Residue by residue: an antibody Fv against an SRPBCC family protein

The target is an SRPBCC family protein from Amycolatopsis, and the binder is an antibody Fv made of a heavy and a light variable domain. The structures and the effects on binding described here all come from computer prediction; none has been measured at the bench.

Target sequence: MTVDVRTEIVIGLPRDQVAGYTIDPTHAPGWYANIESVEWETPAPLAVGSRVAFVARFLGRRLAYTYEIADLVPGERLVMRTAQGPFPMETTYTFADHGPTATRVTLRNRGEPKGFAAVSGPLLAAAMRRANTKDLATLKALLERNRPA

Starting design, heavy then light chain: VH: DVQLQESGPSLVKPSQTLSLTCSVTGDSVSSKRWSWIRKFPGNRLEYMGYVEPSGSTLYNPSLKSRISITRDTSKNQYYLDLNSVTTEDTATYYCANGLLDYWGQGTLVTVSA VL: DIVLTQSPATLSVTPGNSVSLSCRASQSIYNDLHWYQQKSHESPRLLIKFAAKSVSGIPSRFSGSGSGTDFTLSINSVETEDFGMYFCQQSYNDLYTFGGGTKLEIK

Backbone model:
């Protein structure tokens, strides 16, 4: 089955600040509830072809996967796709100006999940949308509470 | 599960090189970042540095001229060398992964004449 | 270097009571702050990561809060096994630093 979930939020900081924080995958465990750890498999800095190991839990299942950076436009877009994992997945971040002092962040998660046989595709998508909405709210709160002086 | 084990001398004379080995099981020395940390008498922790998959290192500036972190990927081990030690280098030395969520048991190294 | 200042240096508590330990950073480190426990003759044990995120296998009486420069580790209903040293550690940059520690001891 195919899942394709889009969520978004407006964060009250300029785009380069929001994107600079959000694009660094090693920050992910700090704002995603479900990501337990992130480790570089390739050297910094982040570039197309970089690989990053993720461990997450979703609906009680542990997921260990390696994402490869498929596209990177600094300040604007990051696309990550599975290089290794239990099933194909892709995560896209998009950053757009929302006036001069705020940023619209769009998070798209799509994939062909396997091993959730007791959960229908629409239920899995709804759970993912709920989780991503909460995670984006955490990111917003974190960044807005820590504005640069 | 990742396990780390420090080994090496417990006593080193001043001006000599302190050399320690970390043996890693359950993960790859060549594919991850690996760290050394020490704890002084009085409970102060100091991050000493790391080696990463590219072979590049980061060293604490307070140690940069004296420290070397290297690895032997065929043995799945990495090493700490600290040159020209003084009694102020007496500490418990720990190896750990890059995220500092897996630590070795620690080894006390005393620098004394 | 990012300096982490922990207070108090020593905290005496009767088991069953709750305590809070403070860590203050010399600059904003967002939530890149982690808490460790170290008992006598043991290695440091990760308790809380990213200021407030729980770690598998750690009792729920341990919790963290804060962001930016001010962080708190809370222990609800301290048990005798909780006595020992507590350290905060920042990962905001690759040169990690630790706080000076708080000793939690029986009153």
């Amino acid at each position: 089955m195919t899942v394709d979930v889009r969520t978004e939020i407006v964060i009250g900081l300029p785009r380069d600040q929001v994107a600079g924080y959000t694009i660094d995958p090693t920050h992910a465990p700090g704002w995603y509830a479900n990501i337990e750890s992130v480790e570089w498999e390739t050297p910094a800095p982040l570039a197309v072809g970089s690989r990053v190991a993720f461990v997450a839990r979703f609906l009680g299942r542990r997921l260990a996967y390696t994402y490869e950076i498929a596209d990177l436009v600094p300040g604007e877009r990051l696309v990550m796709r599975t290089a290794q994992g239990p099933f194909p997945m892709e995560t896209t971040y998009t950053f757009a100006d929302h006036g001069p002092t705020a940023t619209r962040v769009t998070l798209r998660n799509r994939g062909e999940p396997k091993g959730f046989a007791a959960v229908s595709g629409p239920l899995l998508a709804a759970a993912m949308r709920r989780a991503n909405t909460k995670d984006l709210a955490t990111l917003k709160a974190l960044l807005e509470r820590n504005r640069p002086a | 599960d990742v396990q780390l084990q420090e080994s090496g001398p417990s006593l080193v004379k001043p001006s000599q090189t302190l050399s320690l080995t970390c043996s890693v099981t359950g993960d790859s020395v060549s594919s991850k970042r690996w760290s050394w940390i020490r704890k002084f008498p009085g409970n102060r922790l100091e991050y000493m540095g790391y080696v990463e998959p590219s072979g590049s290192t980061l060293y604490n500036p307070s140690l940069k001229s004296r420290i070397s972190i290297t690895r032997d990927t065929s043995k799945n081990q990495y090493y700490l060398d600290l040159n020209s030690v003084t009694t102020e280098d007496t500490a418990t030395y720990y190896c750990a992964n890059g995220l500092l969520d897996y630590w070795g048991q620690g080894t006390l190294v005393t620098v004394s004449a | 270097d990012i300096v982490l200042t922990q207070s108090p240096a020593t905290l005496s508590v009767t088991p069953g009571n709750s305590v809070s330990l403070s860590c203050r950073a010399s600059q904003s480190i967002y939530n890149d702050l982690h808490w460790y426990q170290q008992k006598s003759h043991e290695s440091p044990r990760l308790l809380i990561k990213f200021a407030a995120k729980s770690v598998s296998g750690i009792p729920s009486r341990f919790s963290g809060s804060g962001s930016g420069t001010d962080f708190t580790l809370s222990i609800n209903s301290v048990e005798t096994e909780d006595f020992g040293m507590y350290f905060c550690q920042q990962s905001y940059n690759d040169l990690y630093t630790f706080g000076g520690g708080t000793k939690l001891e029986i009153k």

Binder residues carry the prefix H: or L: and are numbered sequentially along each chain; residues without a prefix belong to the target. How does the starting design sit? In the model, the heavy chain faces an acidic strand and the loop after it: H:Lys32 and H:Leu99 lie against Glu39, and H:Ser54 against Pro43. The light chain covers helices and a loop. L:Tyr30 rests on Tyr21, Leu143 and Asn146, L:Asn31 reaches Gly30 and Leu142, and L:Phe50 covers Pro29 and Gly30. L:Lys49 and L:Lys53 hydrogen-bond to target backbone. Each variant below is compared with the current lead, which at first is this design.

1. What is the impact of L:Phe50 to Ser on the binding strength of this binder? Predicted binding strength decreases greatly, and the starting design remains the lead. L:Phe50, in CDR-L2, lies against Pro29 and Gly30. Serine is small and polar, so it probably cannot replace that nonpolar surface; the model no longer places the variant with confidence.

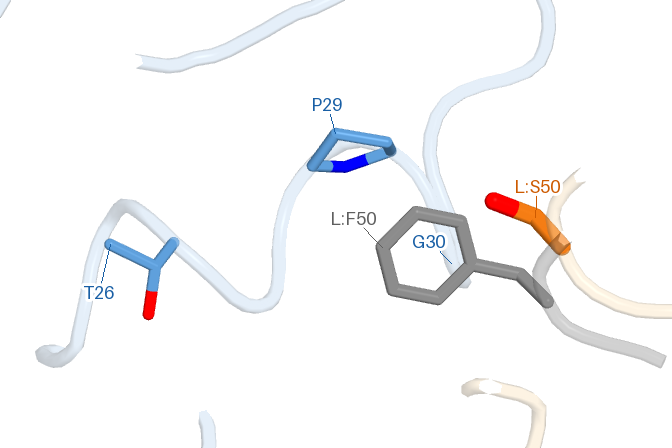
Close-up of L:Phe50 to Ser, with the old side chain in gray, the new one in orange and the target's Thr26, Pro29 and Gly30 in blue. Dashes in these pictures mark polar contacts in a single prediction; the text counts only contacts that most of the models share.

2. Do H:Lys32 to Ile, L:Tyr30 to Ser and L:Asn31 to Ser together confer improved recognition of the target? No, predicted recognition worsens greatly, and the lead is unchanged. H:Lys32 sits against Glu39, L:Tyr30 covers Tyr21, Leu143 and Asn146, and L:Asn31 hydrogen-bonds to the backbone of Gly30. The set removes a positive charge beside an acid and an aromatic ring, which may both matter, but the three effects cannot be separated.

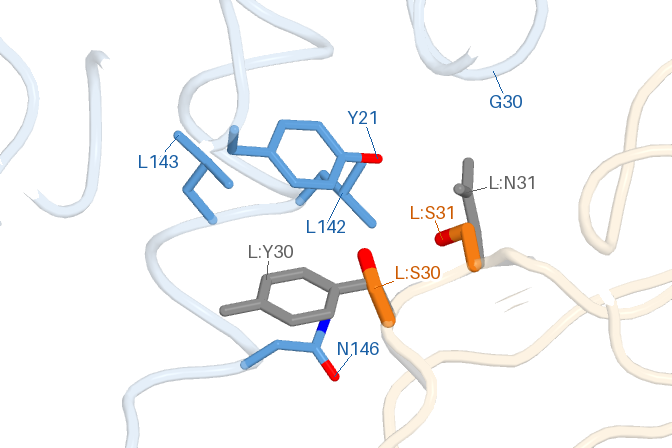
Close-up of L:Tyr30 to Ser and L:Asn31 to Ser, laid onto the earlier design's pose, with Tyr21, Gly30, Leu142, Leu143 and Asn146 of the target.

3. How would H:Ser31 to Thr, H:Lys32 to Pro and L:Phe50 to Leu change the interaction with the target? They would weaken it greatly, by prediction, so the lead stands. H:Ser31 only grazes Trp40 and Glu41, whereas H:Lys32 meets Glu39 and L:Phe50 covers Pro29 and Gly30. Proline cannot supply lysine's charge, a plausible part of the loss, though no single substitution can be blamed.

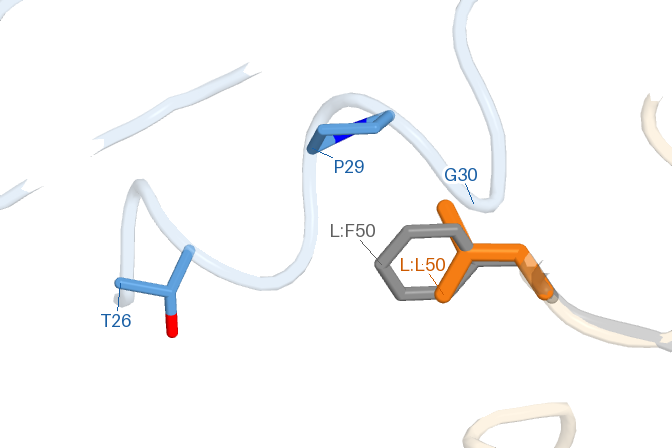
Close-up of L:Phe50 to Leu, laid onto the earlier design's pose, with the target's Thr26, Pro29 and Gly30.

4. H:Ser31 to Asp, H:Ser54 to Phe and L:Lys49 to Gly: keep or toss, binding-wise? Toss; predicted binding worsens greatly, and the lead holds. H:Ser31 lies near Glu41, H:Ser54 touches Pro43, and the side chain of L:Lys49 hydrogen-bonds to the backbone of Glu36. Glycine has no side chain to make that bond, and aspartate brings a negative charge towards an acid; either could contribute.

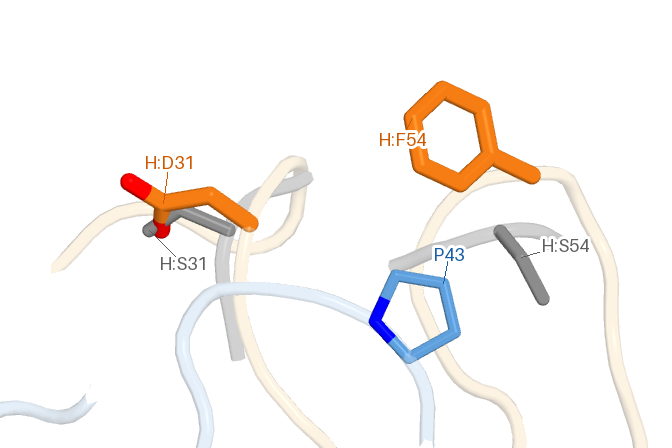
Close-up of H:Ser54 to Phe and H:Ser31 to Asp, laid onto the earlier design's pose, with the target's Pro43.

5. Would the variant with H:Arg33 to Lys, H:Leu99 to Glu and L:Tyr92 to Asp bind the target weaker than the current lead, or stronger? Much weaker, the prediction says, and the lead is kept. H:Arg33 and L:Tyr92 have no lasting contact with the target here, while H:Leu99, in CDR-H3, lies against Glu39. A glutamate there probably sets like charges against each other, though the other two changes may also contribute.

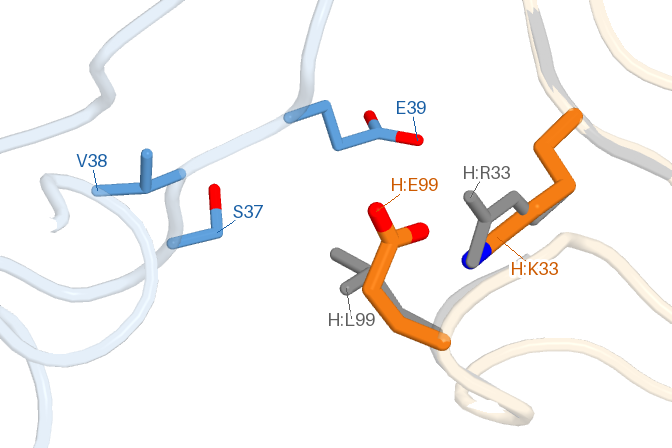
Close-up of H:Leu99 to Glu and H:Arg33 to Lys, laid onto the earlier design's pose, with the target's Ser37, Val38 and Glu39.

6. What is the impact of H:Leu99 to Asn on binding strength? Predicted binding strength increases, and this variant becomes the current lead. Leucine's contact with Glu39 gives way to a hydrogen bond from the asparagine side chain to the backbone of Val38. Nearby, H:Lys32 and H:Pro53 now pack against Glu41, and H:Glu52 against Pro43. A polar side chain probably suits this exposed strand better than a greasy one.

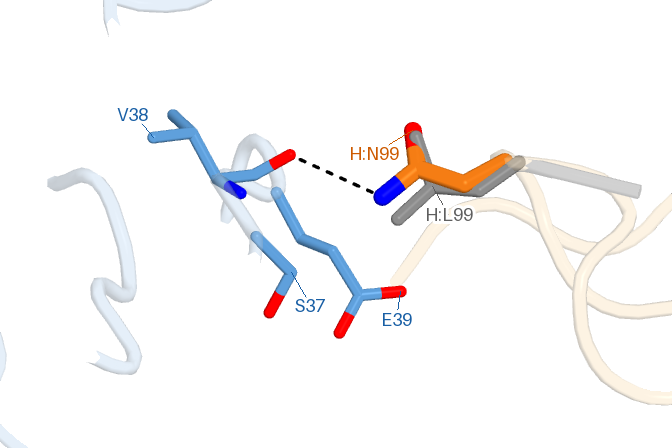
Close-up of H:Leu99 to Asn, with the target's Ser37, Val38 and Glu39.

7. Do H:Arg33 to Lys, H:Asn99 to Ser and L:Ser28 to Ala confer improved recognition? No, predicted recognition is far worse, and the lead with H:Asn99 stays. The new serine only brushes Glu39, without the bond to Val38, and L:Ala28 loses its predecessor's hydrogen bond to Asn146. H:Lys32 also loses its salt bridge with Glu39. Shorter or nonpolar side chains may simply fail to hold these polar contacts.

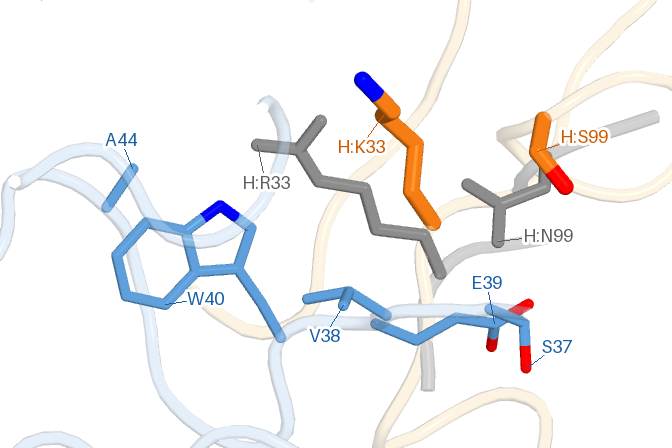
Close-up of H:Asn99 to Ser and H:Arg33 to Lys, with the target's Ser37, Val38, Glu39, Trp40 and Ala44.

8. How would L:Ser28 to His, L:Phe50 to Tyr and L:Lys53 to Tyr change the interaction? They would weaken it greatly in the model, so nothing is carried forward. L:Ser28 bonds to Asn146, L:Phe50 covers Pro29 and Gly30, and L:Lys53 hydrogen-bonds to the backbone of Pro29, Tyr32 and Ile35. Tyrosine lacks lysine's charged amine, a possible reason, but the changes came as a group.

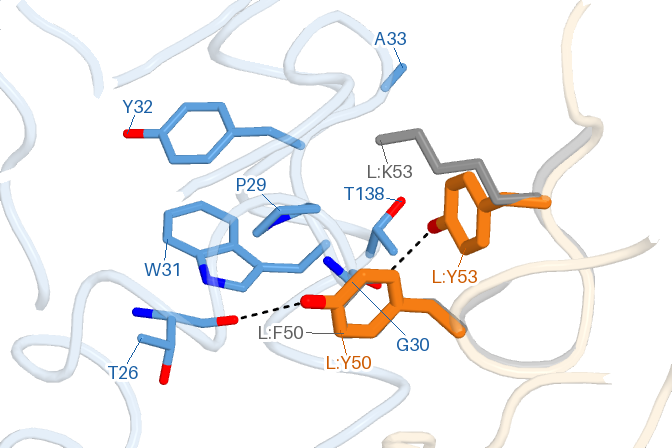
Close-up of L:Lys53 to Tyr and L:Phe50 to Tyr, with target residues including Pro29, Gly30, Tyr32 and Ala33.

9. L:Ser28 to Pro, L:Asp32 to Leu and L:Phe50 to Leu: keep or toss? Toss; predicted binding worsens greatly, and the lead is untouched. L:Ser28 bonds to Asn146, L:Asp32 lightly touches His27, and L:Phe50 covers Pro29 and Gly30. Proline has no hydroxyl to offer Asn146, which may be one cause among three.

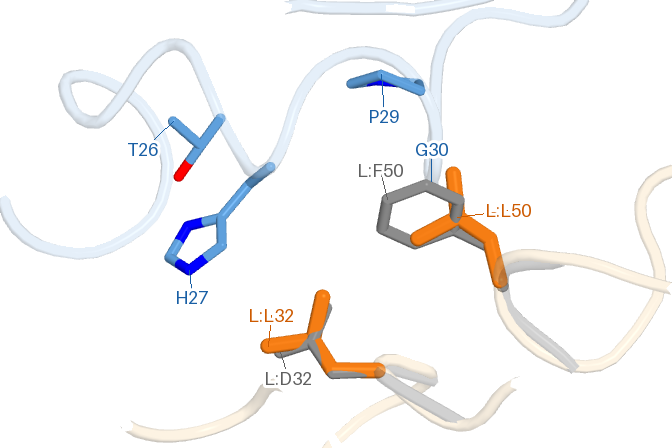
Close-up of L:Phe50 to Leu and L:Asp32 to Leu, laid onto the earlier design's pose, with the target's Thr26, His27, Pro29 and Gly30.

10. Would the variant with H:Arg33 to Asp, L:Ser28 to Gly and L:Phe50 to Leu bind weaker than the current lead, or stronger? Much weaker, as predicted, and the lead persists. H:Arg33 skims Trp40 and Ala44, L:Ser28 bonds to Asn146, and L:Phe50 covers Pro29 and Gly30. Swapping a positive charge for a negative one near an acidic strand is probably unhelpful, but its share of the loss is unknown.

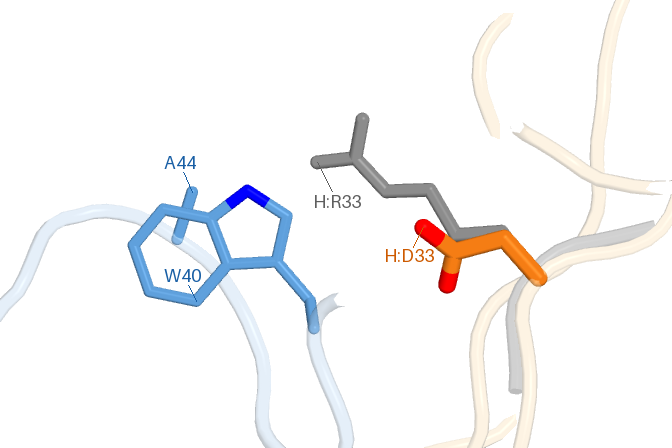
Close-up of H:Arg33 to Asp, laid onto the earlier design's pose, with the target's Trp40 and Ala44.

11. What is the impact of H:Ser31 to Arg, H:Lys32 to Gly and H:Glu52 to Leu? Predicted binding strength increases, and all three are carried forward in a new lead. H:Lys32 had held Glu39 by a salt bridge; with glycine there, H:Arg33 makes one instead. H:Leu52 packs on Trp40 as well as Pro43, and L:Asp32 gains a hydrogen bond to His27, while L:Ser28 loses its bond to Asn146. Glu39 still has a positive partner, which may be why losing the lysine is tolerated.

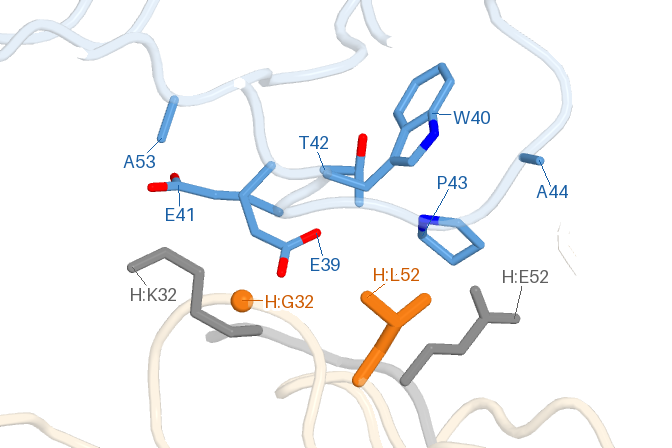
Close-up of H:Lys32 to Gly and H:Glu52 to Leu, with target residues including Glu39, Trp40, Glu41 and Pro43.

12. Do H:Gly32 to His, L:Tyr30 to Ile and L:Lys53 to Leu confer improved recognition? No, predicted recognition worsens greatly, and the lead remains. L:Ile30 keeps Tyr21, Leu142 and Asn146 but loses Leu143. L:Leu53 only skims Pro29 and Gly30, having no polar group to replace lysine's backbone hydrogen bonds, a likely cost. H:Asn99 gains hydrogen bonds to Glu39, evidently without rescuing the group.

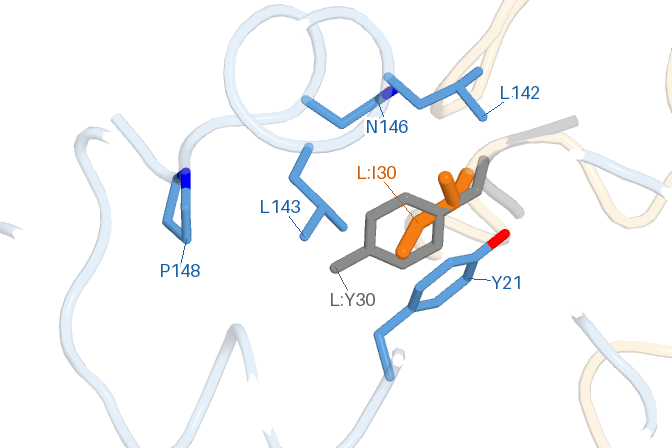
Close-up of L:Tyr30 to Ile, with the target's Tyr21, Leu142, Leu143, Asn146 and Pro148.

13. How would H:Leu52 to Glu, on its own, change the interaction? It would weaken it greatly, by prediction, so leucine stays in the lead. Glutamate keeps Pro43 but loses Trp40. H:Arg33 also lets go of Glu39, and H:Asp27 now sits close to that same acid. With glycine at H:32, Glu39 is left without a positive partner, which probably hurts.

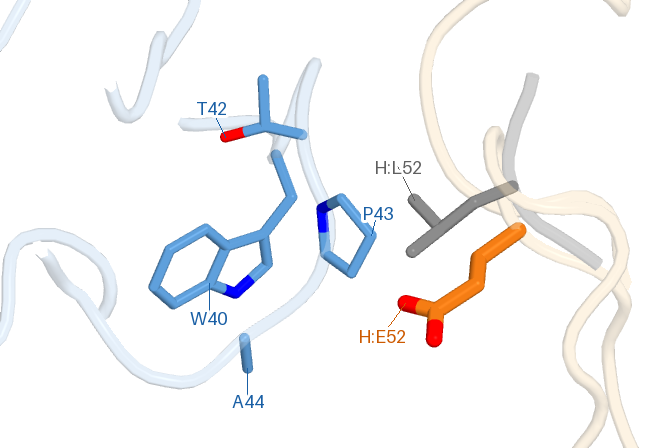
Close-up of H:Leu52 to Glu, with the target's Trp40, Thr42, Pro43 and Ala44.

14. L:Tyr30 to Ser, alone: keep or toss? Toss; predicted binding worsens greatly, and the lead is unchanged. The tyrosine packs on Tyr21, Leu142, Leu143 and Asn146. Serine is probably too small to cover that patch, and the model finds no placement it trusts.

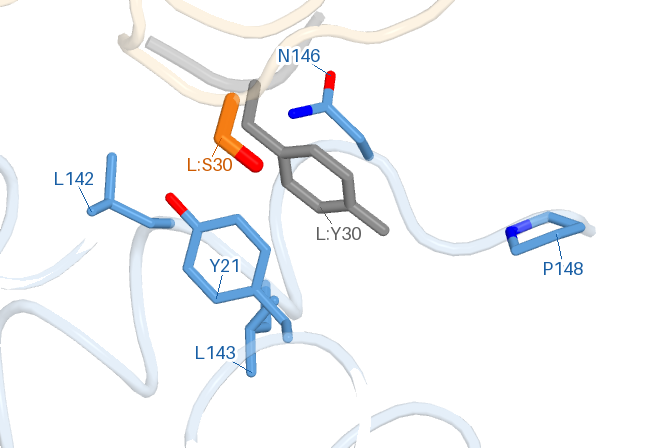
Close-up of L:Tyr30 to Ser, with the target's Tyr21, Leu142, Leu143, Asn146 and Pro148.

15. Would the variant with H:Ser56 to Thr, L:Ser28 to Ala and L:Asp32 to Ala bind weaker than the current lead, or stronger? Much weaker, most likely, according to the model, and the lead stays. H:Thr56 still packs on Pro43, as serine did. L:Ala32 cannot make the hydrogen bond to His27, a plausible cost. H:Asn99 also loses its bond to Val38, and H:Leu52 its contact with Trp40.

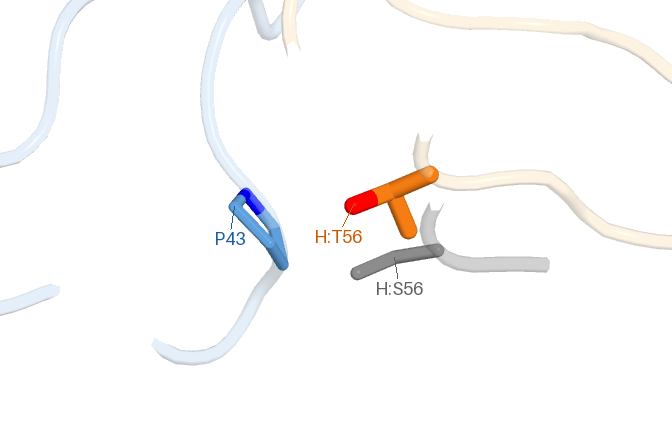
Close-up of H:Ser56 to Thr, with the target's Pro43.

16. What is the impact of H:Gly32 to Lys, H:Leu52 to Glu and H:Ser54 to Gly? Predicted binding strength increases, and this variant becomes the lead. H:Lys32 regains its salt bridge with Glu39, and H:Arg31 forms one with Glu41. H:Glu52 keeps Pro43 but gives up Trp40, and H:Gly54 makes no lasting contact. Two positive side chains now face two acids, which may offset the glutamate that fared badly beside H:Gly32.

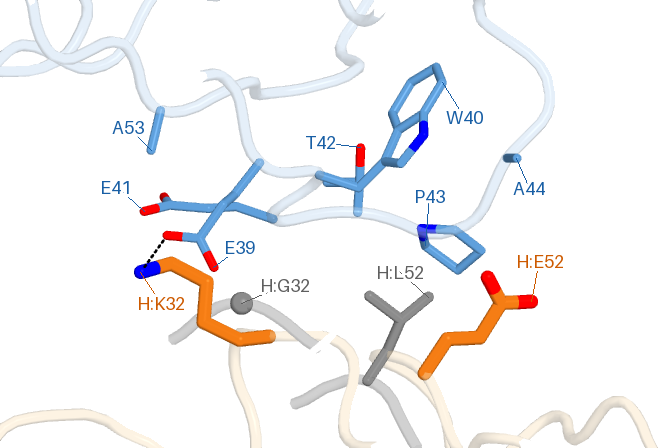
Close-up of H:Gly32 to Lys and H:Leu52 to Glu, with target residues including Glu39, Trp40, Glu41 and Pro43.

This last variant is the best overall, and its predicted binding is far stronger than the starting design's. Since H:32 and H:52 have returned to their original residues, it differs from the start only by H:Ser31 to Arg, H:Ser54 to Gly and H:Leu99 to Asn.

Final design, heavy then light chain: VH: DVQLQESGPSLVKPSQTLSLTCSVTGDSVSRKRWSWIRKFPGNRLEYMGYVEPGGSTLYNPSLKSRISITRDTSKNQYYLDLNSVTTEDTATYYCANGNLDYWGQGTLVTVSA VL: DIVLTQSPATLSVTPGNSVSLSCRASQSIYNDLHWYQQKSHESPRLLIKFAAKSVSGIPSRFSGSGSGTDFTLSINSVETEDFGMYFCQQSYNDLYTFGGGTKLEIK

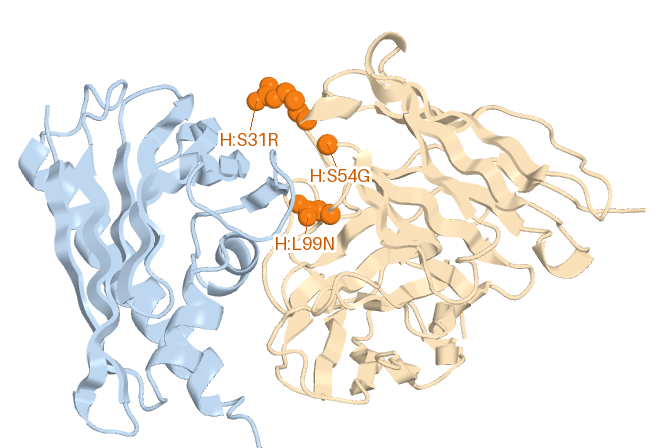
The whole final complex, with the target in pale blue, the binder in pale orange and the side chains that differ from the start as orange spheres.

What does this target want from a binder? The predictions favor positive charge facing Glu39 and Glu41, here from H:Lys32 and H:Arg31, and a polar side chain at H:99, where asparagine alone improves on leucine. At H:52 the better residue depends on its neighbors: glutamate fares badly beside H:Gly32 but belongs to the best design beside H:Lys32. On the light chain, no substitution is carried forward. The clearest needs are a large aromatic at L:30 over Tyr21 and the Leu142 to Asn146 stretch, and a large nonpolar one at L:50 over Pro29 and Gly30; serine alone is costly at either. Keeping L:Lys49 and L:Lys53 for the target's backbone, and L:Asn31 for Gly30, also looks wise, though these were changed only in groups. L:Ser28 is less certain, since one improved lead lacks its bond to Asn146. Best avoided are small side chains at L:30 and L:50, and probably added negative charge opposite the acidic strand unless positive charge balances it.